Side-chain substitutions in a minibinder against a bacterial antitoxin

The target was the antitoxin subunit of a bacterial toxin-antitoxin system.

Target sequence: MIEKSETFLEKIHECNQHKLRLSKAKRHLEKIMPLNEKNYKNLDDISMGFIDQLIFRFSKLQDTMGDKLFSSFLVLTGEDIKKMTFIDRLNRLEELAIINKNEWITLRTYRNDIAHEYSFNQDEVVASINIIYEISDQLIVIYDLFIEYCKNKLEFMK

Starting binder sequence: MTKREEVGRRVIIGSLKQMGVKFIDEEIDRMMKMYSDLSKQGVKPFNIVVKVFTEEVPKVLKRNQ

Co-folded model of the target and the binder:
């Protein structure tokens, strides 16, 4: 119990760092969003750095949530995750009303799209960045609701 | 098709492939019509795609039975 709770809290700390950097990037980008081709082409290095941070932290927050945080939560509550597929874990989390499966799959697919498009397709990337900026609000909401759920359910987080 | 709709189409197709759902072009065309209609109503891309999955993917799954 104690070692599992310490592991879980470590994953929360990691997610909190990703959320902090994501939120900071969004605040700096607010004045220039939504982007168009002209203003994207003319961004200074500082603004491009915050675009990089937006994309990176959007990806890292949801990757850390899915790969580490949710898995650690299921272990903490007594599930044998070694026997569970990715879909099994999502179904279990949805049964607990922690996530909506279709929302999570949607976030994953946008994450995969921007990872490819940012690296390889500058002609189409502006629309993807604008969408990532918008949907990162929903990722943060999902994370914050998960944390509130844990504070209500887990004694060591009260 | 707008650039936002092109991203939406890639995301919808990518999600179907990730779920292992077999689809045909007509089904994608219906989903993109729904996407376009909701976008014109001011619905945000995330909510559009989630709604497409909630309302249209079950129909595709039923056809695959």

All structures were computer models, and every effect on binding was predicted from them rather than measured.

The first mutant carried V11Q in helix 1 of the binder, where Val11 lay against the target's Thr109, Tyr110 and Asp113. With this substitution, the binder was predicted to hold the target far less firmly. No reliable model of the complex emerged, so one can only suppose that a longer, polar side chain fitted poorly in the space valine had filled. The starting design remained the template, meaning the best design so far, on which each mutant was built and against which it was judged.

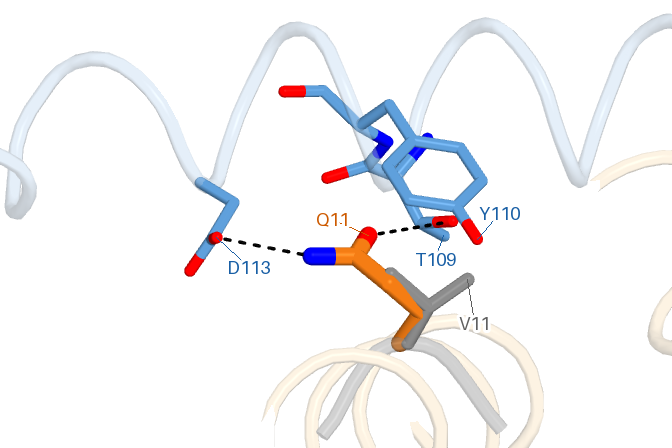
V11Q beside target Thr109, Tyr110 and Asp113, with the old side chain gray, the new one orange and the target's residues blue. Throughout, dashed lines are the polar contacts of just the one model drawn; the description keeps to bonds found in a majority of the models.

R10K changed the neighboring Arg10, which formed salt bridges with target Asp113 and Glu117. Placed in the template, it shifted predicted binding unfavorably and was dropped. Lysine paired with Glu117 and Glu124 but no longer with Asp113. Since the charge was unchanged, arginine's broad guanidinium group probably spanned this acidic patch better than lysine's compact amino group.

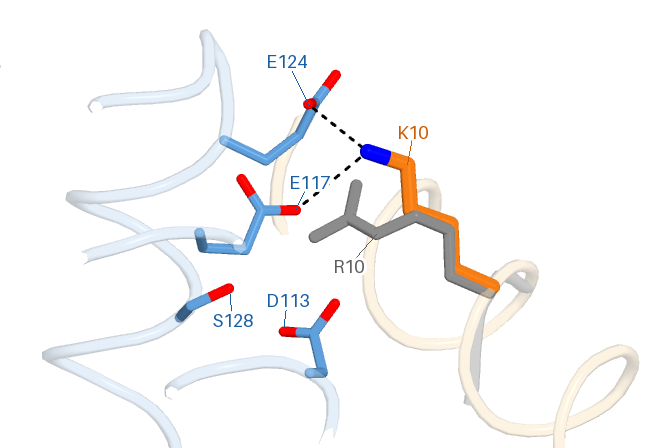
R10K with target Asp113, Glu117, Glu124 and Ser128.

In helix 3, V49W replaced a valine that rested on target Thr106 and Tyr110. It made for a far worse binder in the predictions and was not kept. The mutant could not be placed on the target with any certainty. A plausible reading is that the bulky indole had no room between closely packed helices.

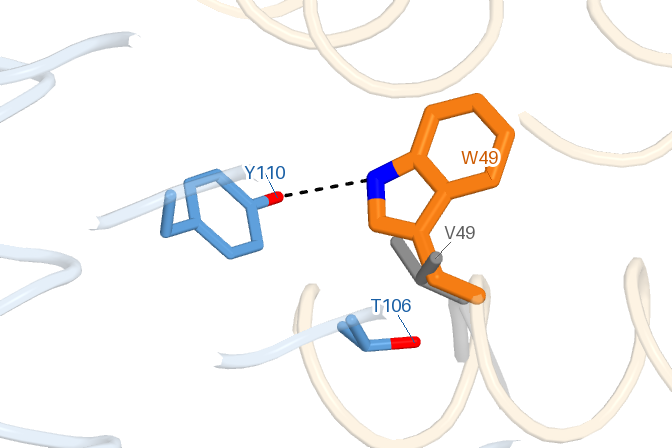
V49W with target Thr106 and Tyr110.

F46Y added a hydroxyl to Phe46, also in helix 3, whose ring sat among target Glu103, Thr106, Leu107, Ile135 and Gln138. This mutant was expected to bind far less avidly than the template, which stayed as it was. Tyrosine touched the same residues, so the contacts did not explain the loss. Perhaps the hydroxyl crowded the pocket, or shed its water without finding a hydrogen-bond partner.

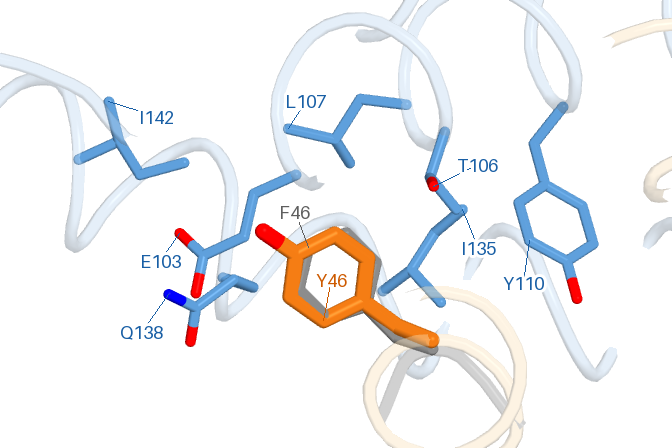
F46Y among target residues including Glu103, Thr106, Leu107, Ile135 and Gln138.

R4Y replaced Arg4, near the start of helix 1, which made a salt bridge with target Glu134. Modeling suggested that the binder gained a great deal of affinity, and this mutant became the template. Tyr4 packed against target Ala127, Asn130 and Ile131 and hydrogen-bonded to Asn130. Elsewhere, binder Lys44 took up a salt bridge with Glu134, and binder Phe46 reached target Tyr110. The ring likely covered a partly nonpolar surface that arginine had left unused, while Glu134 still had a partner.

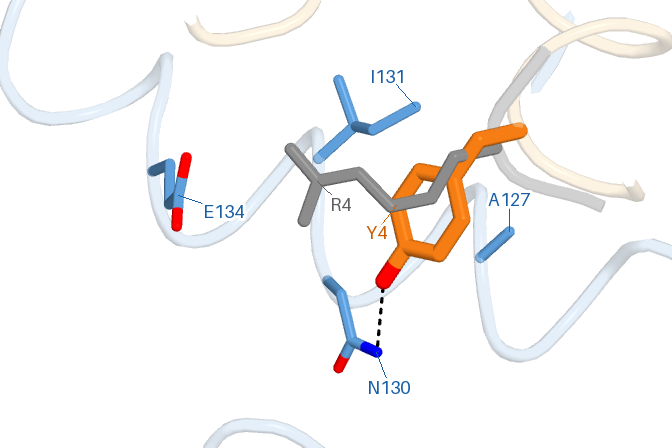
R4Y with target Ala127, Asn130, Ile131 and Glu134.

F23Y altered a binder loop, where Phe23 had no lasting contact with the target. With it, the binder was predicted to hold the target about as firmly as before. Tyrosine also made no persistent contact, which presumably left its hydroxyl nothing to contribute. The template kept Phe23.

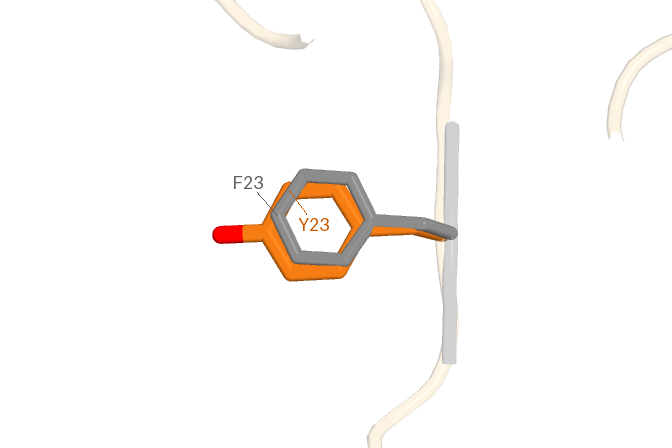
F23Y, with no target residue near enough to be drawn.

E6R reversed the charge of Glu6 in helix 1, which lay against the target's similarly negative Glu124. The substitution shifted computed binding favorably and joined R4Y in the template. Arg6 still leaned on Glu124 and now formed a salt bridge with it. Relief of the repulsion between like charges was a likely cause, and this comparison alone could not show whether the new bridge added anything.

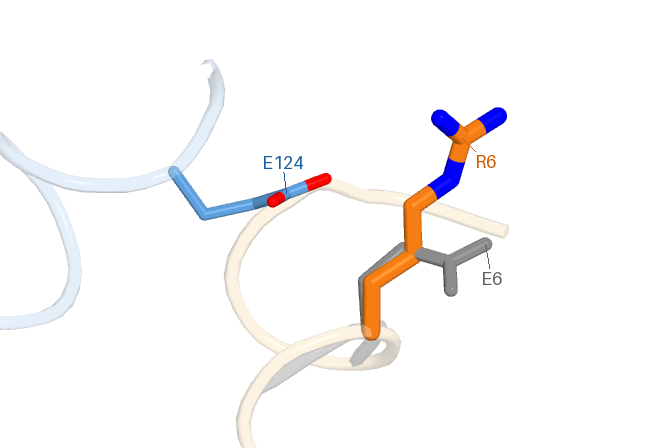
E6R beside target Glu124.

K3A shortened Lys3 in helix 1, which formed a salt bridge with target Glu37, hydrogen-bonded to the backbone of Asp123 and touched Glu124. In the predictions it made for an essentially unchanged binder, and Lys3 stayed. Ala3 lay against Asp123 and Glu124. Meanwhile, binder Arg6 gained a salt bridge with Asp123 and binder Gln18 met target Phe86, though binder Arg10 lost its packing against Glu117. Either the lysine's polar contacts were worth little, as is common near solvent, or the rearrangement made up for them.

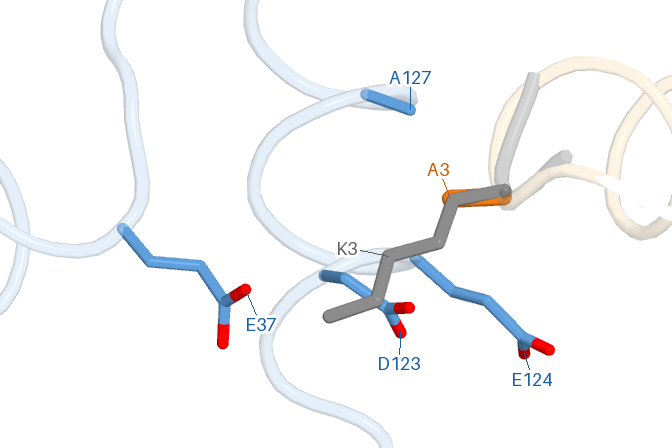
K3A with target Glu37, Asp123, Glu124 and Ala127.

F53L replaced Phe53 in helix 3, whose ring rested against target Asn102. The mutant was expected to bind more avidly than the template, and the substitution was carried forward with R4Y and E6R. Leu53 only grazed Asn102 and Thr106, and binder Val50 lost a contact with Asn102, so the contacts offered no clear reason for the gain. A smaller side chain may have let the helix settle more comfortably beside this polar patch.

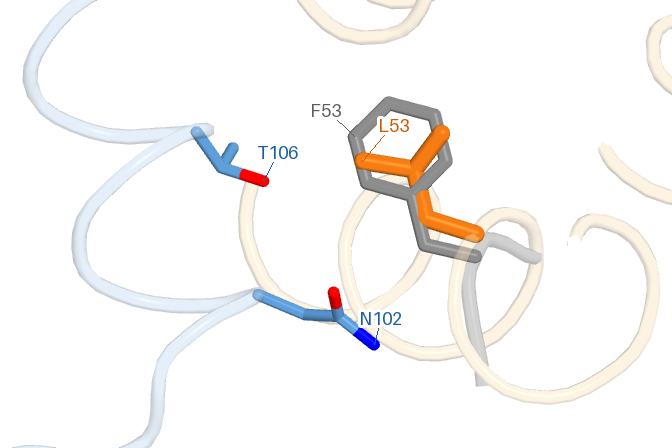
F53L with target Asn102 and Thr106.

F46L returned to binder Phe46, which now contacted target Glu103, Thr106, Leu107, Tyr110, Ile135 and Gln138. Modeling suggested that the binder retained its affinity, and the template kept phenylalanine. Leucine reached all of these except Tyr110, while binder Val50 traded target Thr106 for Asn102. Taken with F46Y, this implied that the pocket wanted a nonpolar side chain no longer than phenylalanine, but did not require an aromatic ring.

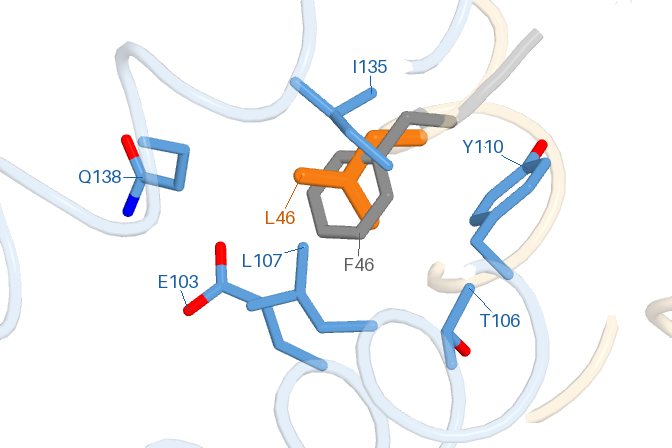
F46L among target Glu103, Thr106, Leu107, Tyr110, Ile135 and Gln138.

M19I exchanged Met19 of helix 1, which touched target Ile105, for a branched residue. The modeled binder held the target about as firmly, and Met19 was retained. Isoleucine also met Ile105. Binder Val50 and Leu53 settled against target Asn102, while binder Lys44 lost its packing against Glu134. Either hydrophobic side chain seemed sufficient to cover Ile105.

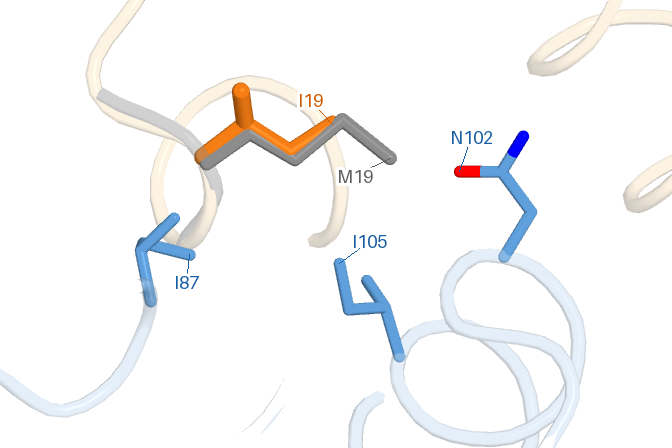
M19I with target Ile87, Asn102 and Ile105.

V11L lengthened binder Val11, which in this template sat against target Thr109 and Tyr110. It shifted predicted binding very unfavorably and was discarded. Leucine kept those neighbors and added Asp113, but binder Arg6 lost its packing against Glu124, and binder Phe46 drew away from Gln138. Because nonpolar leucine and polar glutamine both fared so badly, size or shape was the likely constraint. A longer side chain here may have pushed the helices apart and disturbed distant contacts.

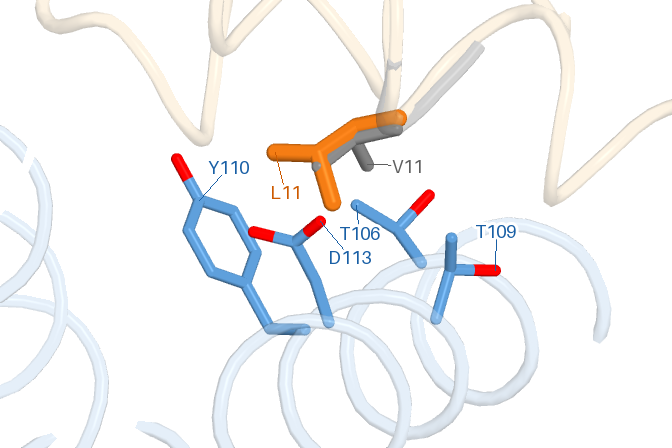
V11L with target Thr106, Thr109, Tyr110 and Asp113.

Q18S shortened Gln18 in helix 1, which lay along target Ile105 and Arg108 and hydrogen-bonded to Arg108 and Thr109. The mutant was expected to bind about as avidly as the template, which kept Gln18. Serine merely brushed target Phe86, Ile87, Ile105 and Arg108. The glutamine's hydrogen bonds apparently brought little net benefit, perhaps because water could satisfy the same groups.

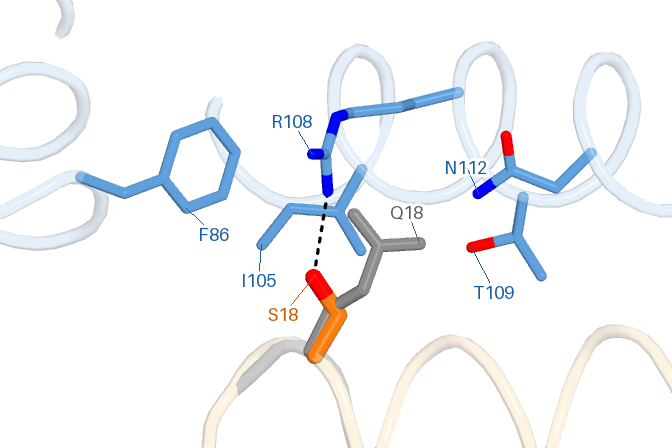
Q18S with target Phe86, Ile105, Arg108, Thr109 and Asn112.

R6Y put a neutral ring in place of binder Arg6, which touched target Glu124 and formed a salt bridge with it. According to the models, the binder kept its affinity, and Arg6 remained in the template. Tyrosine lay against Glu124 without any charge pairing. This suggested that the earlier gain from E6R had come mostly from removing the glutamate.

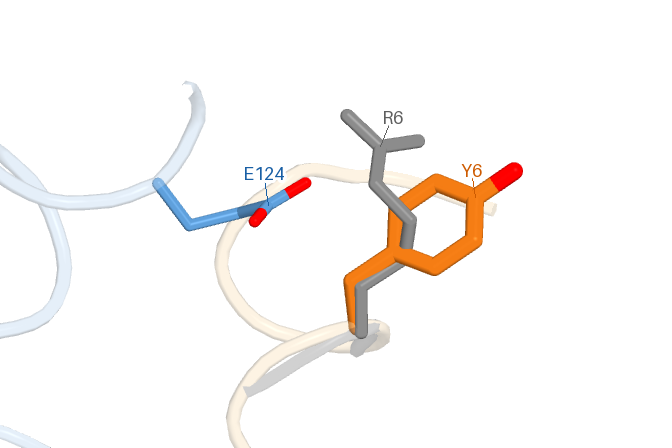
R6Y beside target Glu124.

V7Y enlarged Val7 in helix 1, which nestled among target Tyr110, Glu124 and Ile131. With it, the binder was predicted to hold the target less firmly, so valine stayed. Tyr7 contacted Tyr110, Asp113, Ser128 and Ile131 and hydrogen-bonded to Asp113, but binder Lys3 and Arg6 both lost their packing against Glu124. The large ring probably displaced the start of the helix, at a cost that the new hydrogen bond did not repay.

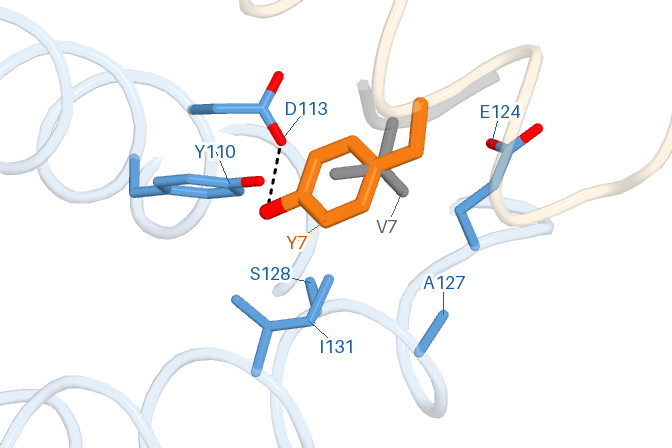
V7Y among target Tyr110, Asp113, Glu124, Ala127, Ser128 and Ile131.

S15A removed the hydroxyl through which Ser15, in helix 1, hydrogen-bonded to target Thr109. The substitution left computed binding about where it was and was not adopted. Alanine made only glancing contact with Ile105 and Thr109. As at position 18, the hydrogen bond seemed to be worth little more than the bonds to water that it replaced.

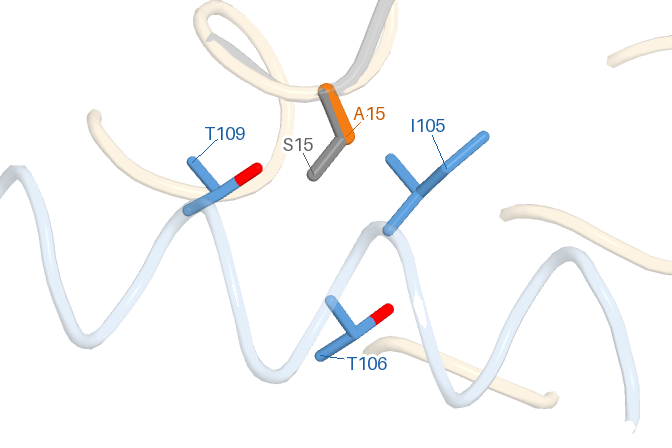
S15A with target Ile105, Thr106 and Thr109.

R6F replaced binder Arg6, the salt-bridge partner of target Glu124, with a wholly nonpolar side chain. It made for a binder of much the same predicted strength, and the template did not change. Phenylalanine rested on Glu124 as tyrosine had. With arginine, tyrosine and phenylalanine all comparable, the simplest inference was that this position mainly needed to avoid a negative charge.

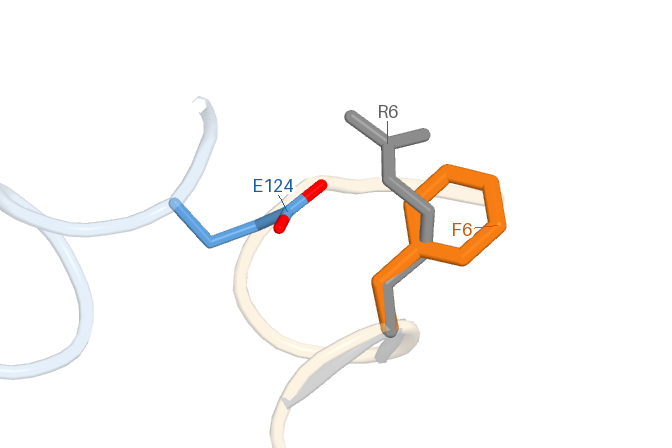
R6F beside target Glu124.

V7I added a carbon to binder Val7, in its site among target Tyr110, Glu124 and Ile131. The mutant was expected to bind about as avidly as the template, and Val7 was kept. Isoleucine preserved those contacts and also reached Ala127 and Ser128. Set beside V7Y, this suggested room for a slightly larger branched side chain, though not for a tyrosine ring.

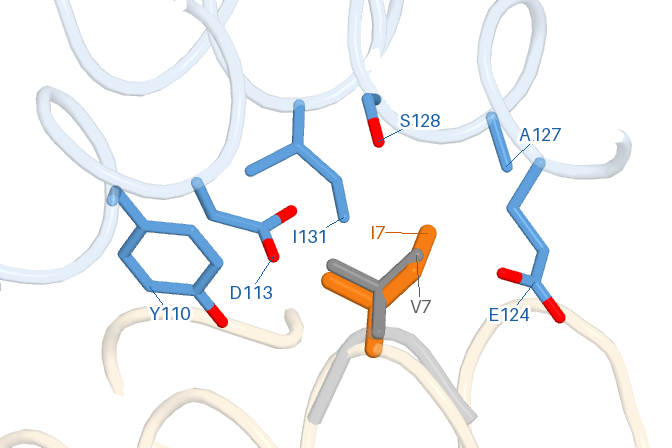
V7I among target Tyr110, Asp113, Glu124, Ala127, Ser128 and Ile131.

The best design of the series was therefore R4Y+E6R+F53L. It was predicted to bind far better than the starting design, and its interface was modeled with confidence.

Final binder sequence: MTKYERVGRRVIIGSLKQMGVKFIDEEIDRMMKMYSDLSKQGVKPFNIVVKVLTEEVPKVLKRNQ

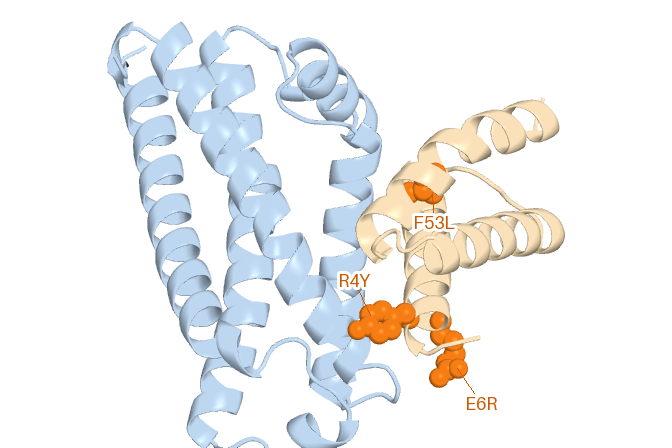
The whole final complex, with the target pale blue, the binder pale orange and the side chains of R4Y+E6R+F53L as orange spheres.

Overall, the predictions favored a binder whose helices 1 and 3 laid closely fitted nonpolar side chains on the target surface around Thr106, Thr109, Tyr110, Ile131 and Ile135. That meant valine at binder positions 11 and 49, valine or isoleucine at 7, and phenylalanine or leucine at 46. Around this core they favored tyrosine at 4 to cover target Ala127 and Ile131 and bond to Asn130, arginine over lysine at 10 to engage target Asp113 and Glu117, and leucine over phenylalanine at 53. Position 6 accepted arginine or an aromatic residue, and positions 3, 15, 18, 19 and 23 were indifferent to the one substitution tried at each.

The predictions argued against a negative charge at binder position 6, opposite target Glu124, and against overfilling the core: glutamine or leucine at 11, tryptophan at 49, tyrosine at 46 and, less severely, tyrosine at 7. On this target, the fit of the core side chains appeared to matter more than individual hydrogen bonds at the edges.